Tuning an antibody against a TetR family regulator

The target is a TetR family regulatory protein from Actinomycetes: MLLVTATNDLRERRRLATQGEIEAVALELFAERGSERTTVEDIAAAAGVSQRTFFRYFPTKEDAALGVNRSFQEAFTAELARGRNVFEAVEATLAGLRTRDGAVERLLRVRCLLARDDNLNRAAIAFDTQACHSNQKLMGGTLRARVVMETVSVALRASLDDWALRRHDGEDADLLEIFREACRYTNLTETP

The starting antibody Fv, with its heavy (HC) and light (LC) chains each numbered sequentially: VH: EVQLVQSGAEVKKPGSSVKVSCKASGYTFSSSSINWVRQAPGQGLEWMGEIDLEDDEIFYAQKFQGRVTITADKSTSTAYMELSSLRSEDTAVYYCARSGDREGRGAALAYWGQGTTVTVSS VL: DIQMTQSPSSLSASVGDRVTITCRISENSRFKLAWYQQKPGKAPKLLIYADDKLEDGVPSRFSGSGSGTDFTLTISSLQPEDFATYYCQHYSRDSLTFGQGTKLEIK

Here is the predicted structure of the unmutated complex.
């Protein structure tokens, strides 16, 4: 029997298997078993897609956990393109999370997972490092651009870690306010 | 152990069609993808399309959209590529290749058929 | 669309030489590259996948490296059987793309 021509049933299965569904399944399995004990085959089966379809969206299993990192980078570069300085762009990106349904909760879930999964944390750091270098090039690749981007990246990561700890402990911590505080310790905060 | 065996060489006239087969053995046919790649004499490799046999989804390179039809028969573990409205520039070796066969390889093509020479001449 | 530039298009070298072949993509990509060897009349053979992972049965003199936009295949000590054409390959969601090839010839 030929099962290779597109049909309504096959296209509907594919519509149900979305990038977001694969990401959600991956995060669940990573939280349950750890990322090193979870395979692409496990994620694909649980999401109802082929391994090949997994690789259409994600080059590695770890990348399926980094959707929030990619979304942040995308929003950040859009804010830079609007003429914001680096600090303003981060603030605008963080503020934007508060207006999107479930975005803050997804970020928190990922940060908590990274805190206890070394393999995923290494992948996140690698992504963020490459994003930081890309941002430096966008800003002209000068020494100033490198220092500003590295400093803001450190402040942001420290803020995310501190925020996740406070939220885990039951505090109603505000990520944007924590970031503003972290920036004051750097002496690089720009007006307004 | 994994083998992809293709149909034999063909000589075709312009305007006709050709259908190349690729019979798979040594693995579960429906658990991965079959790609079609061609190579004109003295030229590089050119991807034509892919059939994902687990999800039953087909992808075509834009250059071939409308002229190429990729199918498979799971009962015989055989994939097919049909190219219509043949022209002399379609003279090439046509390969099938398996992707998605194991974690870590992504879309890399670890297993290839032996190739099928298609010659289009008047 | 990610465009790929493979260089050089041809290369002459002697047995024992260290050889490098580069593949440049038009923008940073989250996805990985693969490298293939092809001898006349034969199907391509996978050498390297996922940028730098050596395929089973491939000699350790072959290695892949690079990140971002620049990727390199290295043959550390060229052997007579290594004279062939080499291709890099990258994929996107809907398609696969090959570099135009590098012909490695005996000097």
């Amino acid at each position: 029997m030929l099962l290779v021509t597109a049909t309504n049933d096959l296209r509907e299965r594919r519509r149900l298997a979305t990038q977001g569904e694969i990401e959600a399944v991956a995060l669940e399995l990573f939280a349950e078993r750890g990322s090193e004990r979870t395979t692409v085959e496990d994620i694909a089966a649980a999401a109802g897609v082929s391994q090949r379809t997994f690789f259409r969206y994600f080059p590695t299993k770890e990348d399926a956990a980094l959707g929030v990192n990619r979304s942040f980078q995308e929003a950040f570069t859009a804010e830079l393109a609007r003429g914001r300085n680096v600090f303003e762009a981060v603030e605008a990106t963080l503020a934007g999370l508060r207006t999107r349904d479930g975005a803050v909760e997804r970020l928190l879930r990922v940060r908590c997972l990274l805190a206890r999964d070394d393999n995923l944390n290494r992948a996140a750091i690698a992504f963020d490092t490459q994003a930081c270098h890309s941002n430096q090039k966008l800003m002209g690749g000068t020494l100033r651009a490198r220092v500003v981007m590295e400093t803001v990246s450190v402040a942001l990561r420290a803020s995310l870690d501190d925020w996740a700890l406070r939220r885990h402990d039951g505090e109603d911590a505000d990520l944007l306010e924590i970031f503003r505080e972290a920036c004051r310790y750097t002496n690089l905060t720009e007006t307004p | 152990e994994v083998q992809l065996v293709q149909s034999g060489a063909e000589v075709k006239k312009p305007g006709s069609s050709v259908k190349v087969s690729c019979k798979a053995s040594g693995y579960t046919f429906s658990s991965s993808s079959i790609n079609w790649v061609r190579q004109a004499p003295g030229q590089g490799l050119e991807w034509m399309g892919e059939i994902d046999l687990e999800d039953d989804e087909i992808f075509y390179a834009q250059k071939f959209q409308g002229r190429v039809t990729i199918t498979a028969d799971k009962s015989t573990s055989t994939a097919y590529m049909e190219l219509s409205s043949l022209r002399s520039e379609d003279t090439a070796v046509y390969y099938c290749a398996r992707s998605g066969d194991r974690e870590g390889r992504g879309a890399a093509l670890a297993y290839w058929g032996q190739g099928t020479t298609v010659t289009v001449s008047s | 669309d990610i465009q790929m530039t493979q260089s050089p298009s041809s290369l002459s070298a002697s047995v024992g030489d260290r050889v490098t072949i580069t593949c440049r993509i038009s923008e940073n990509s989250r996805f990985k590259l693969a490298w293939y060897q092809q001898k006349p009349g034969k199907a391509p053979k996978l050498l390297i996948y996922a940028d730098d992972k050596l395929e089973d049965g491939v000699p350790s003199r072959f290695s892949g490296s690079g990140s971002g936009t620049d990727f390199t295949l290295t043959i550390s000590s060229l052997q007579p059987e290594d004279f062939a054409t080499y291709y890099c390959q990258h994929y996107s969601r809907d398609s696969l793309t090959f570099g135009q090839g590098t012909k490695l010839e005996i000097k």

All structures and binding effects here are model predictions, and experiments might tell a different story.

The first variant is HC E54→G, which removes a glutamate resting against target S50. Predicted affinity following the substitution turns out about the same, so the starting design remains the current lead. Glycine only grazes S50, and HC D55 loses its hydrogen bonds to target S50 and T53. Meanwhile, HC S31 forms a backbone hydrogen bond with target Q51, HC S33 settles against target R52, and HC E57 pairs with target R15. The gains and losses may roughly cancel.

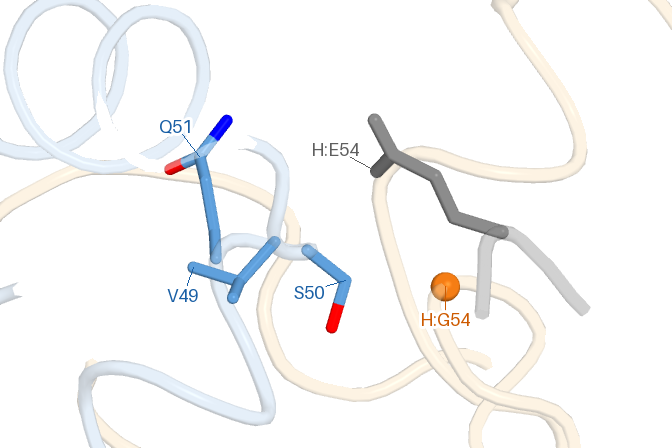
HC E54→G beside target V49, S50 and Q51, with the old side chain in gray, the new one in orange and target residues in blue. Only one of the repeated predictions is pictured each time, with dashes for its possible hydrogen bonds; the text goes by what most predictions agree on, which may be fewer bonds.

Next is HC D55→K, replacing an aspartate that hydrogen bonds to target S50 and T53. With lysine in place, the binder is predicted to underperform the current lead. The lysine merely brushes target G48, V49 and T53, and HC D52 loses its bond to S50, although HC E54 picks up the S50 backbone. The previous variant lost the D55 bonds without a net penalty, so the trouble may also lie in bringing a long, positive side chain to an arginine-rich surface.

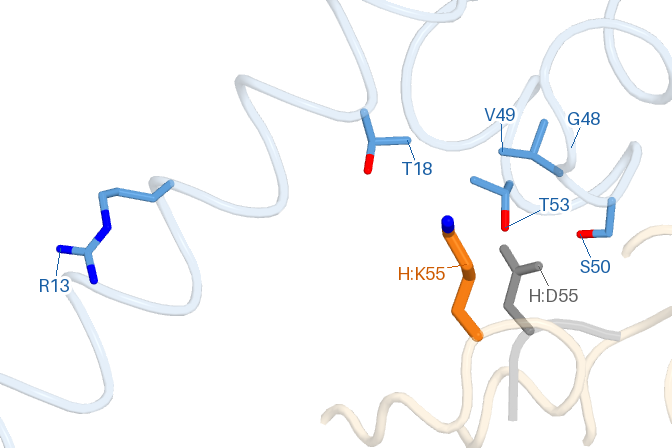
HC D55→K with target R13, T18, G48, V49, S50 and T53.

Another variant combines HC I51→L, HC D52→S, HC D56→G and LC R30→L. HC I51 and D56 have no consistent contacts, while HC D52 hydrogen bonds to target S50 and T53. LC R30 bonds to the backbone of target Y57, forms a salt bridge with D63, and lies against P59 and the like-charged R70. Once these substitutions are in the sequence, affinity is expected to be much lower. No reliable bound arrangement emerges, so the contacts cannot tell us which change is responsible.

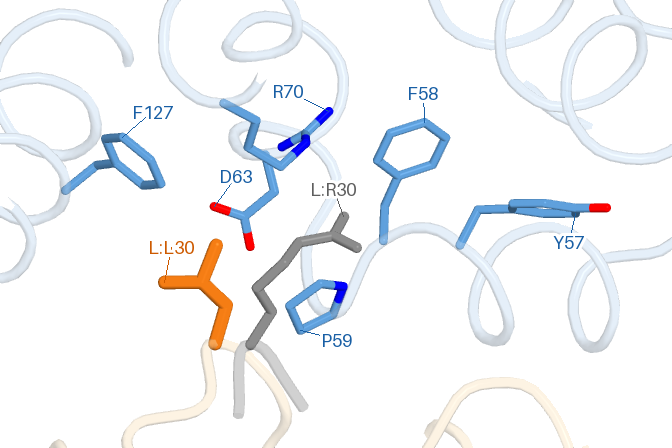
LC R30→L with target Y57, F58, P59, D63, R70 and F127.

HC I51→P, HC D56→Y, LC R30→Y and LC F31→L revisit three of those positions and add a phenylalanine that lies against target R56, Y57 and P59. Predicted affinity following these changes is far lower, and again the binder cannot be placed with confidence. Proline might distort the strand leading into CDR-H2, but this variant cannot separate that from the other changes.

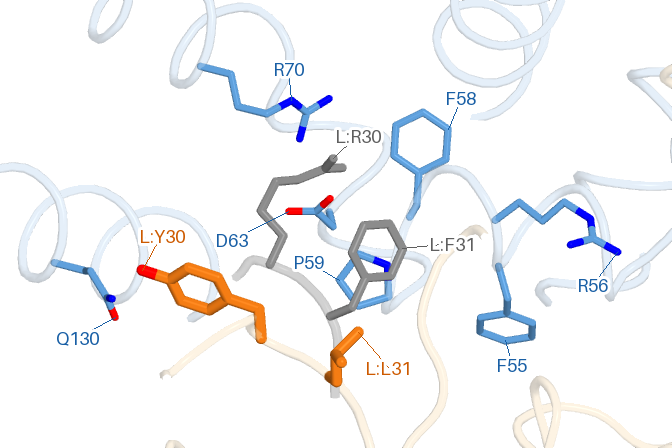
LC R30→Y and LC F31→L with target F55, R56, F58, P59, D63, R70 and Q130.

HC G106→A adds a methyl group to a CDR-H3 residue that only skims target F55. With alanine in place, the binder is predicted to outperform the current lead by a wide margin, and it takes over as lead. The alanine nestles against target Q51 and F55, and HC A107 joins it on F55. HC E103 gives up its contact with target T39, while its backbone bonds to Q51. The methyl probably fills a small space beside the aromatic ring, and may also steady the loop, since alanine allows fewer backbone conformations than glycine.

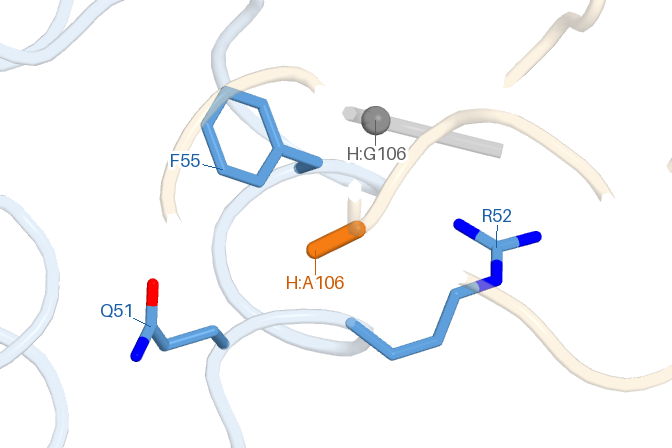
HC G106→A with target Q51, R52 and F55, the old binder overlaid on the new pose.

Then come HC S33→D, HC D52→Y, HC G104→F and LC K32→S together. In the current lead, HC S33 grazes target R52, HC D52 forms a salt bridge with target R56, HC G104 skims target F55, and LC K32 rests on target P59. Once all four are in, affinity is expected to be much lower. The new aspartate lies against R52, the tyrosine against R52 and R56, and the phenylalanine against F55 and T60, while the serine loses touch with the target. The added bulk may not repay the lost salt bridge and P59 contact, though no single substitution can be blamed.

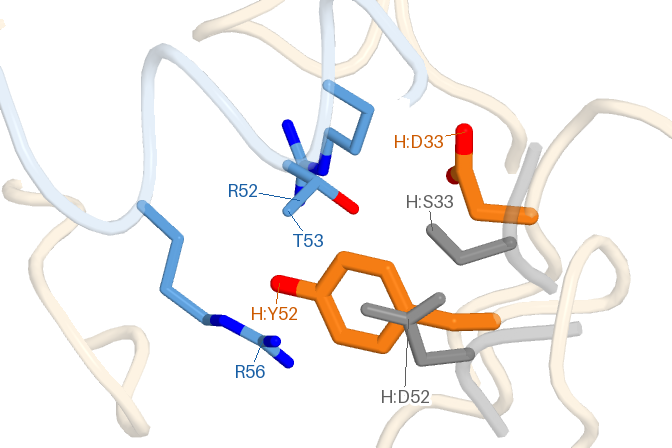
HC D52→Y and HC S33→D with target R52, T53 and R56.

HC D52→A and LC R30→D replace the side chains that form salt bridges with target R56 and D63, respectively. Predicted affinity turns out essentially unchanged, and the current lead stays. Alanine hardly reaches R56, the new aspartate keeps only the contact with target P59, and HC E54 gains a bond to the backbone of target S50. Neither salt bridge seems indispensable. Removing the arginine may relieve repulsion from target R70, offsetting what is lost.

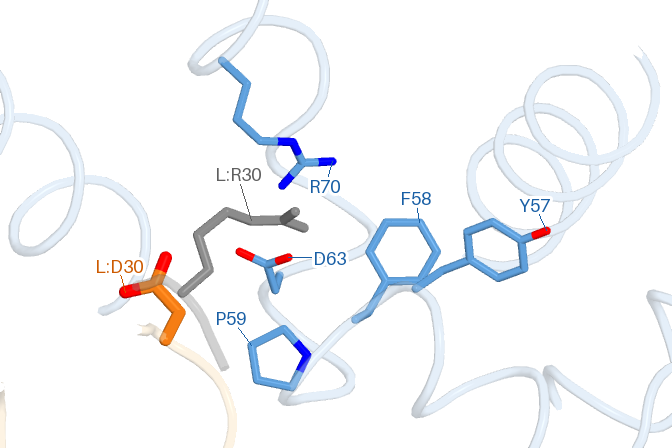
LC R30→D with target Y57, F58, P59, D63 and R70.

HC G104→L and LC Y91→F both act near target F55, which the glycine skims and the tyrosine leans on. With this pair in place, the modelled binder outperforms the current lead and replaces it. Leucine packs against F55, and phenylalanine contacts target R52, F55 and R56. New hydrogen bonds link the HC A107 backbone to R52 and HC E103 to the backbone of target E41, despite those glutamates' like charges. A more nonpolar surface around F55 plausibly helps, but the credit belongs to the pair.

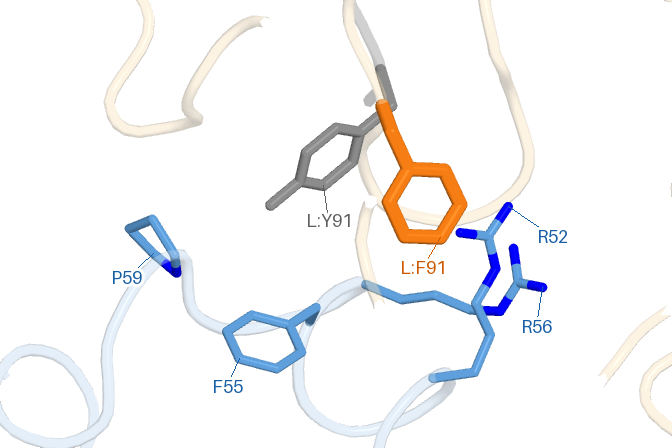
LC Y91→F with target R52, F55, R56 and P59.

The next variant pairs HC A106→P with LC F31→Y. The alanine sits against target Q51 and F55 and bonds to R52 through its backbone, while the phenylalanine spans target R56 through P59. Once both are in the sequence, affinity is expected to fall steeply. No dependable pose is found. Proline restricts the backbone and lacks an amide hydrogen, and tyrosine adds a hydroxyl that needs room and a partner, so either could be at fault.

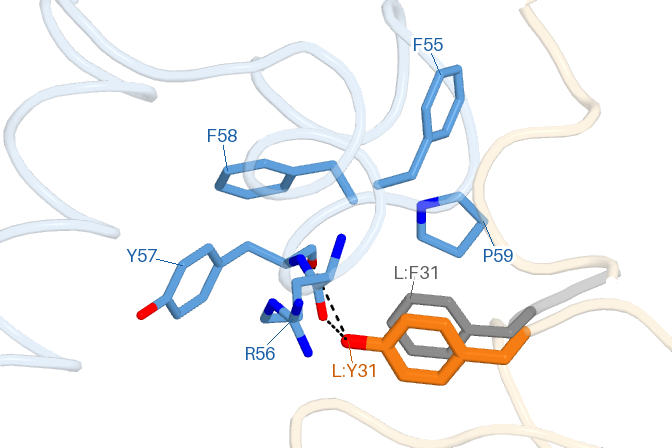
LC F31→Y with target F55, R56, Y57, F58 and P59.

HC A106→G, on its own, takes away the methyl that meets target Q51 and F55. Predicted affinity following the reversion is far lower. Glycine makes only glancing contact with F55, the backbone bond from this position to target R52 disappears, and HC S99 also loses R52. Gains elsewhere, including a salt bridge from HC D52 to target R56, do not make up for it. Alanine has now beaten glycine in two backgrounds, which supports the idea that it helps seat the loop.

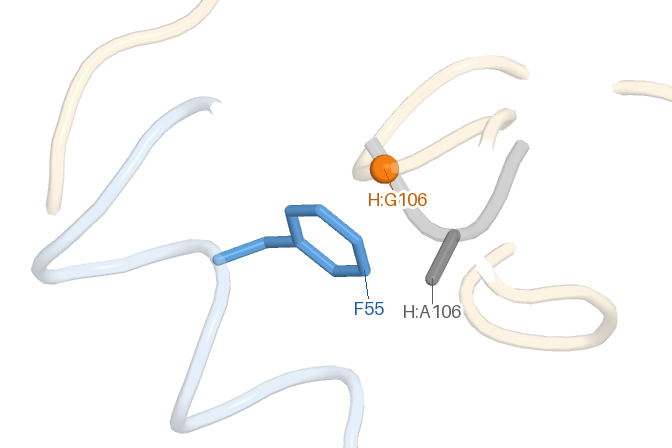
HC A106→G with target F55, the old binder overlaid on the new pose.

HC I58→D changes a residue in faint contact with target R11. With aspartate in place, the binder is predicted to match the current lead, so the substitution is not kept. Position 58 now bonds to R11 through its backbone, and LC D94 meets target R15. A backbone bond needs no particular side chain, which may be why the added charge brings little.

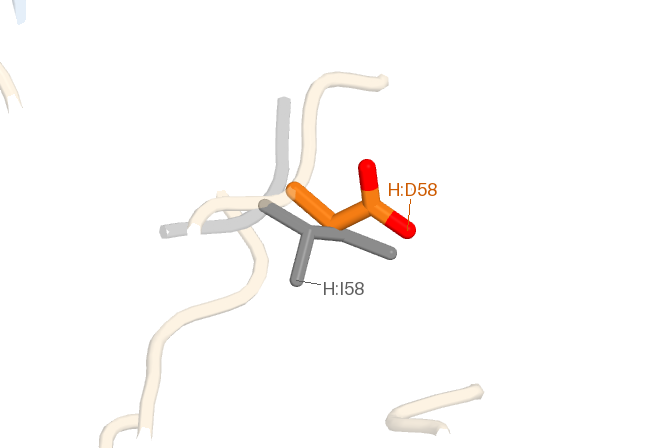
HC I58→D, with no target residue near enough to be drawn.

HC E54→Q, HC E103→D, HC L104→G and LC F31→M arrive together. HC E54 rests on target S50, and HC E103 bonds to the backbones of target V40 and E41 and, through its own backbone, to Q51. HC L104 lies on target F55, and LC F31 covers target R56 through P59. Once these are in, affinity is expected to be higher, and this variant becomes the current lead.

Glutamine keeps the S50 contact, and the shorter aspartate keeps the Q51 bond while withdrawing from V40 and E41, perhaps easing charge repulsion. Methionine fits against Y57, F58 and P59, and HC N35 gains a hydrogen bond to target R52. Glycine gives up most of the contact with F55, so leucine at HC 104 appears dispensable here. The individual contributions remain unresolved.

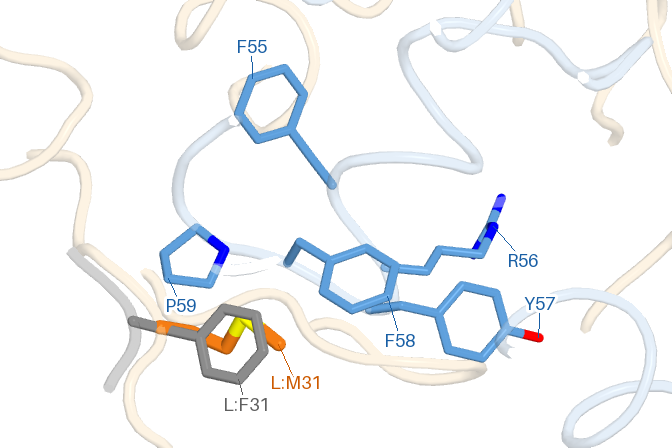
LC F31→M with target F55, R56, Y57, F58 and P59.

HC R102→E and LC F91→D replace an arginine that brushes target Q51 and the ring lying against target R52, F55 and R56. Predicted affinity turns out much lower. The glutamate still only brushes Q51. The aspartate forms a salt bridge with R52, but the ring's packing is gone, and HC N35, S99 and A106 all lose their R52 contacts. A charge pair is probably a poor trade for that arrangement, although the heavy-chain change could contribute.

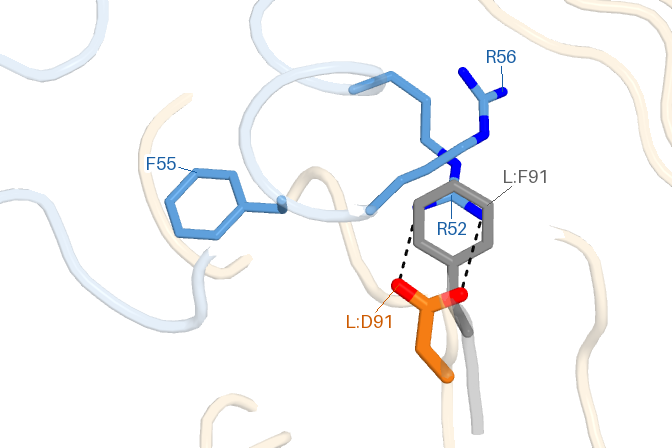
LC F91→D with target R52, F55 and R56.

HC D103→Y and HC A106→L enlarge an aspartate whose backbone bonds to target Q51 and the alanine that contacts target Q51, R52 and F55. With both in place, the binder is predicted to underperform the current lead badly. Leucine retains the alanine's contacts, but tyrosine loses the Q51 bond and scarcely reaches F55. In CDR-H2, HC D52 loses its bond to target T53, and HC D55 loses its hold on target V49 and the S50 backbone. The extra bulk may shift the binder enough to loosen that neighboring loop.

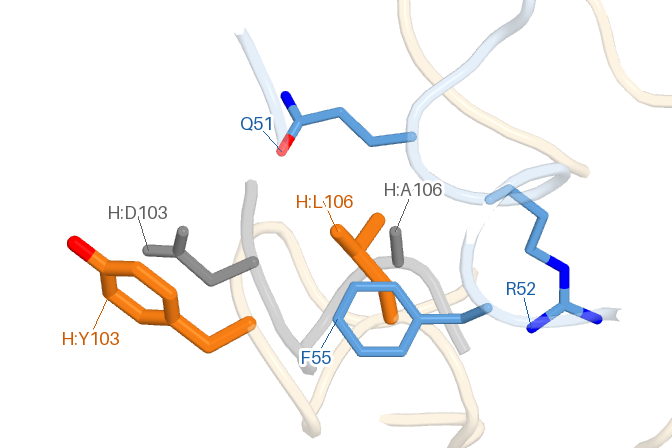
HC A106→L and HC D103→Y with target Q51, R52 and F55.

LC S92→A removes a hydroxyl from a residue that grazes target R56. Once it is in the sequence, affinity is expected to be about the same, and the current lead stays. Alanine touches R56 just as lightly, suggesting that the hydroxyl does little at the interface.

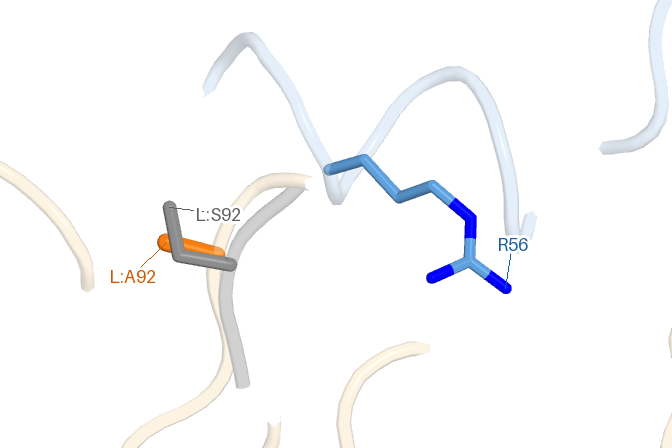
LC S92→A with target R56.

HC S33→W and HC N35→E both sit by target R52, which the serine skims and the asparagine hydrogen bonds to. Predicted affinity following the pair is far lower. Tryptophan spreads across target Q51, R52 and F55, but glutamate hardly reaches R52 despite its complementary charge. HC D52 and D55 lose the same contacts as in the tyrosine and leucine variant, again suggesting that crowding here unsettles CDR-H2.

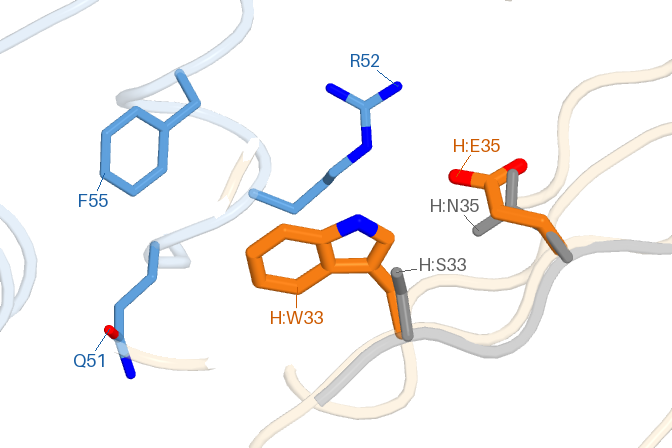
HC S33→W and HC N35→E with target Q51, R52 and F55, the old binder overlaid on the new pose.

The best design overall carries HC E54→Q, HC E103→D, HC G106→A, LC F31→M and LC Y91→F. It has a confidently modelled interface and is predicted to bind far better than the starting antibody.

Its sequence is: VH: EVQLVQSGAEVKKPGSSVKVSCKASGYTFSSSSINWVRQAPGQGLEWMGEIDLQDDEIFYAQKFQGRVTITADKSTSTAYMELSSLRSEDTAVYYCARSGDRDGRAAALAYWGQGTTVTVSS VL: DIQMTQSPSSLSASVGDRVTITCRISENSRMKLAWYQQKPGKAPKLLIYADDKLEDGVPSRFSGSGSGTDFTLTISSLQPEDFATYYCQHFSRDSLTFGQGTKLEIK

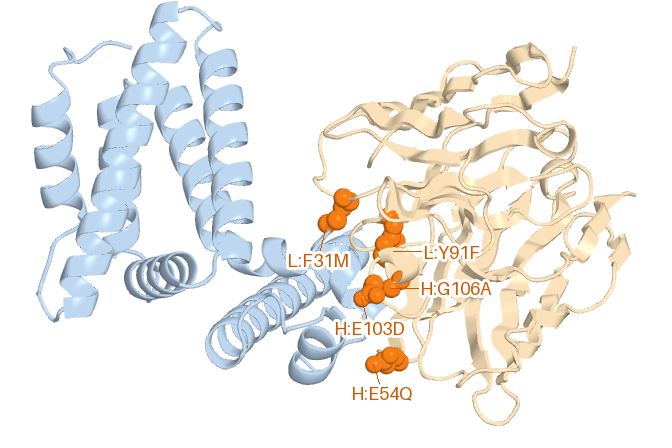
The final complex, with the target in pale blue, the binder in pale orange and side chains that differ from the start as orange spheres.

The predictions favor a close, modestly sized fit around target Q51, R52, F55 and R56. The clearest preference is alanine at HC 106, the only gain traced to a single substitution. Beside it, the best design has a nonpolar ring at LC 91 and asparagine at HC 35 bonding to R52, with the flexible, nonpolar LC M31 covering target Y57 through P59. Acidic residues complement the rest: HC E50 pairs with R52 and R56, though it was never varied, and HC D55 accepts hydrogen bonds from S50 and T53. HC 54, HC 58 and LC 92 tolerate the changes tried, and the salt bridges from HC D52 and LC R30 can be given up together at little predicted cost.

The predictions argue against glycine at HC 106 and lysine at HC 55. With less certainty, because the changes came in groups, they also disfavor a charge in place of the LC 91 ring, proline at HC 51 or 106, and bulky residues at HC 33, 103 or 106. New contacts at this site appear to pay off only when the surrounding loops stay well seated.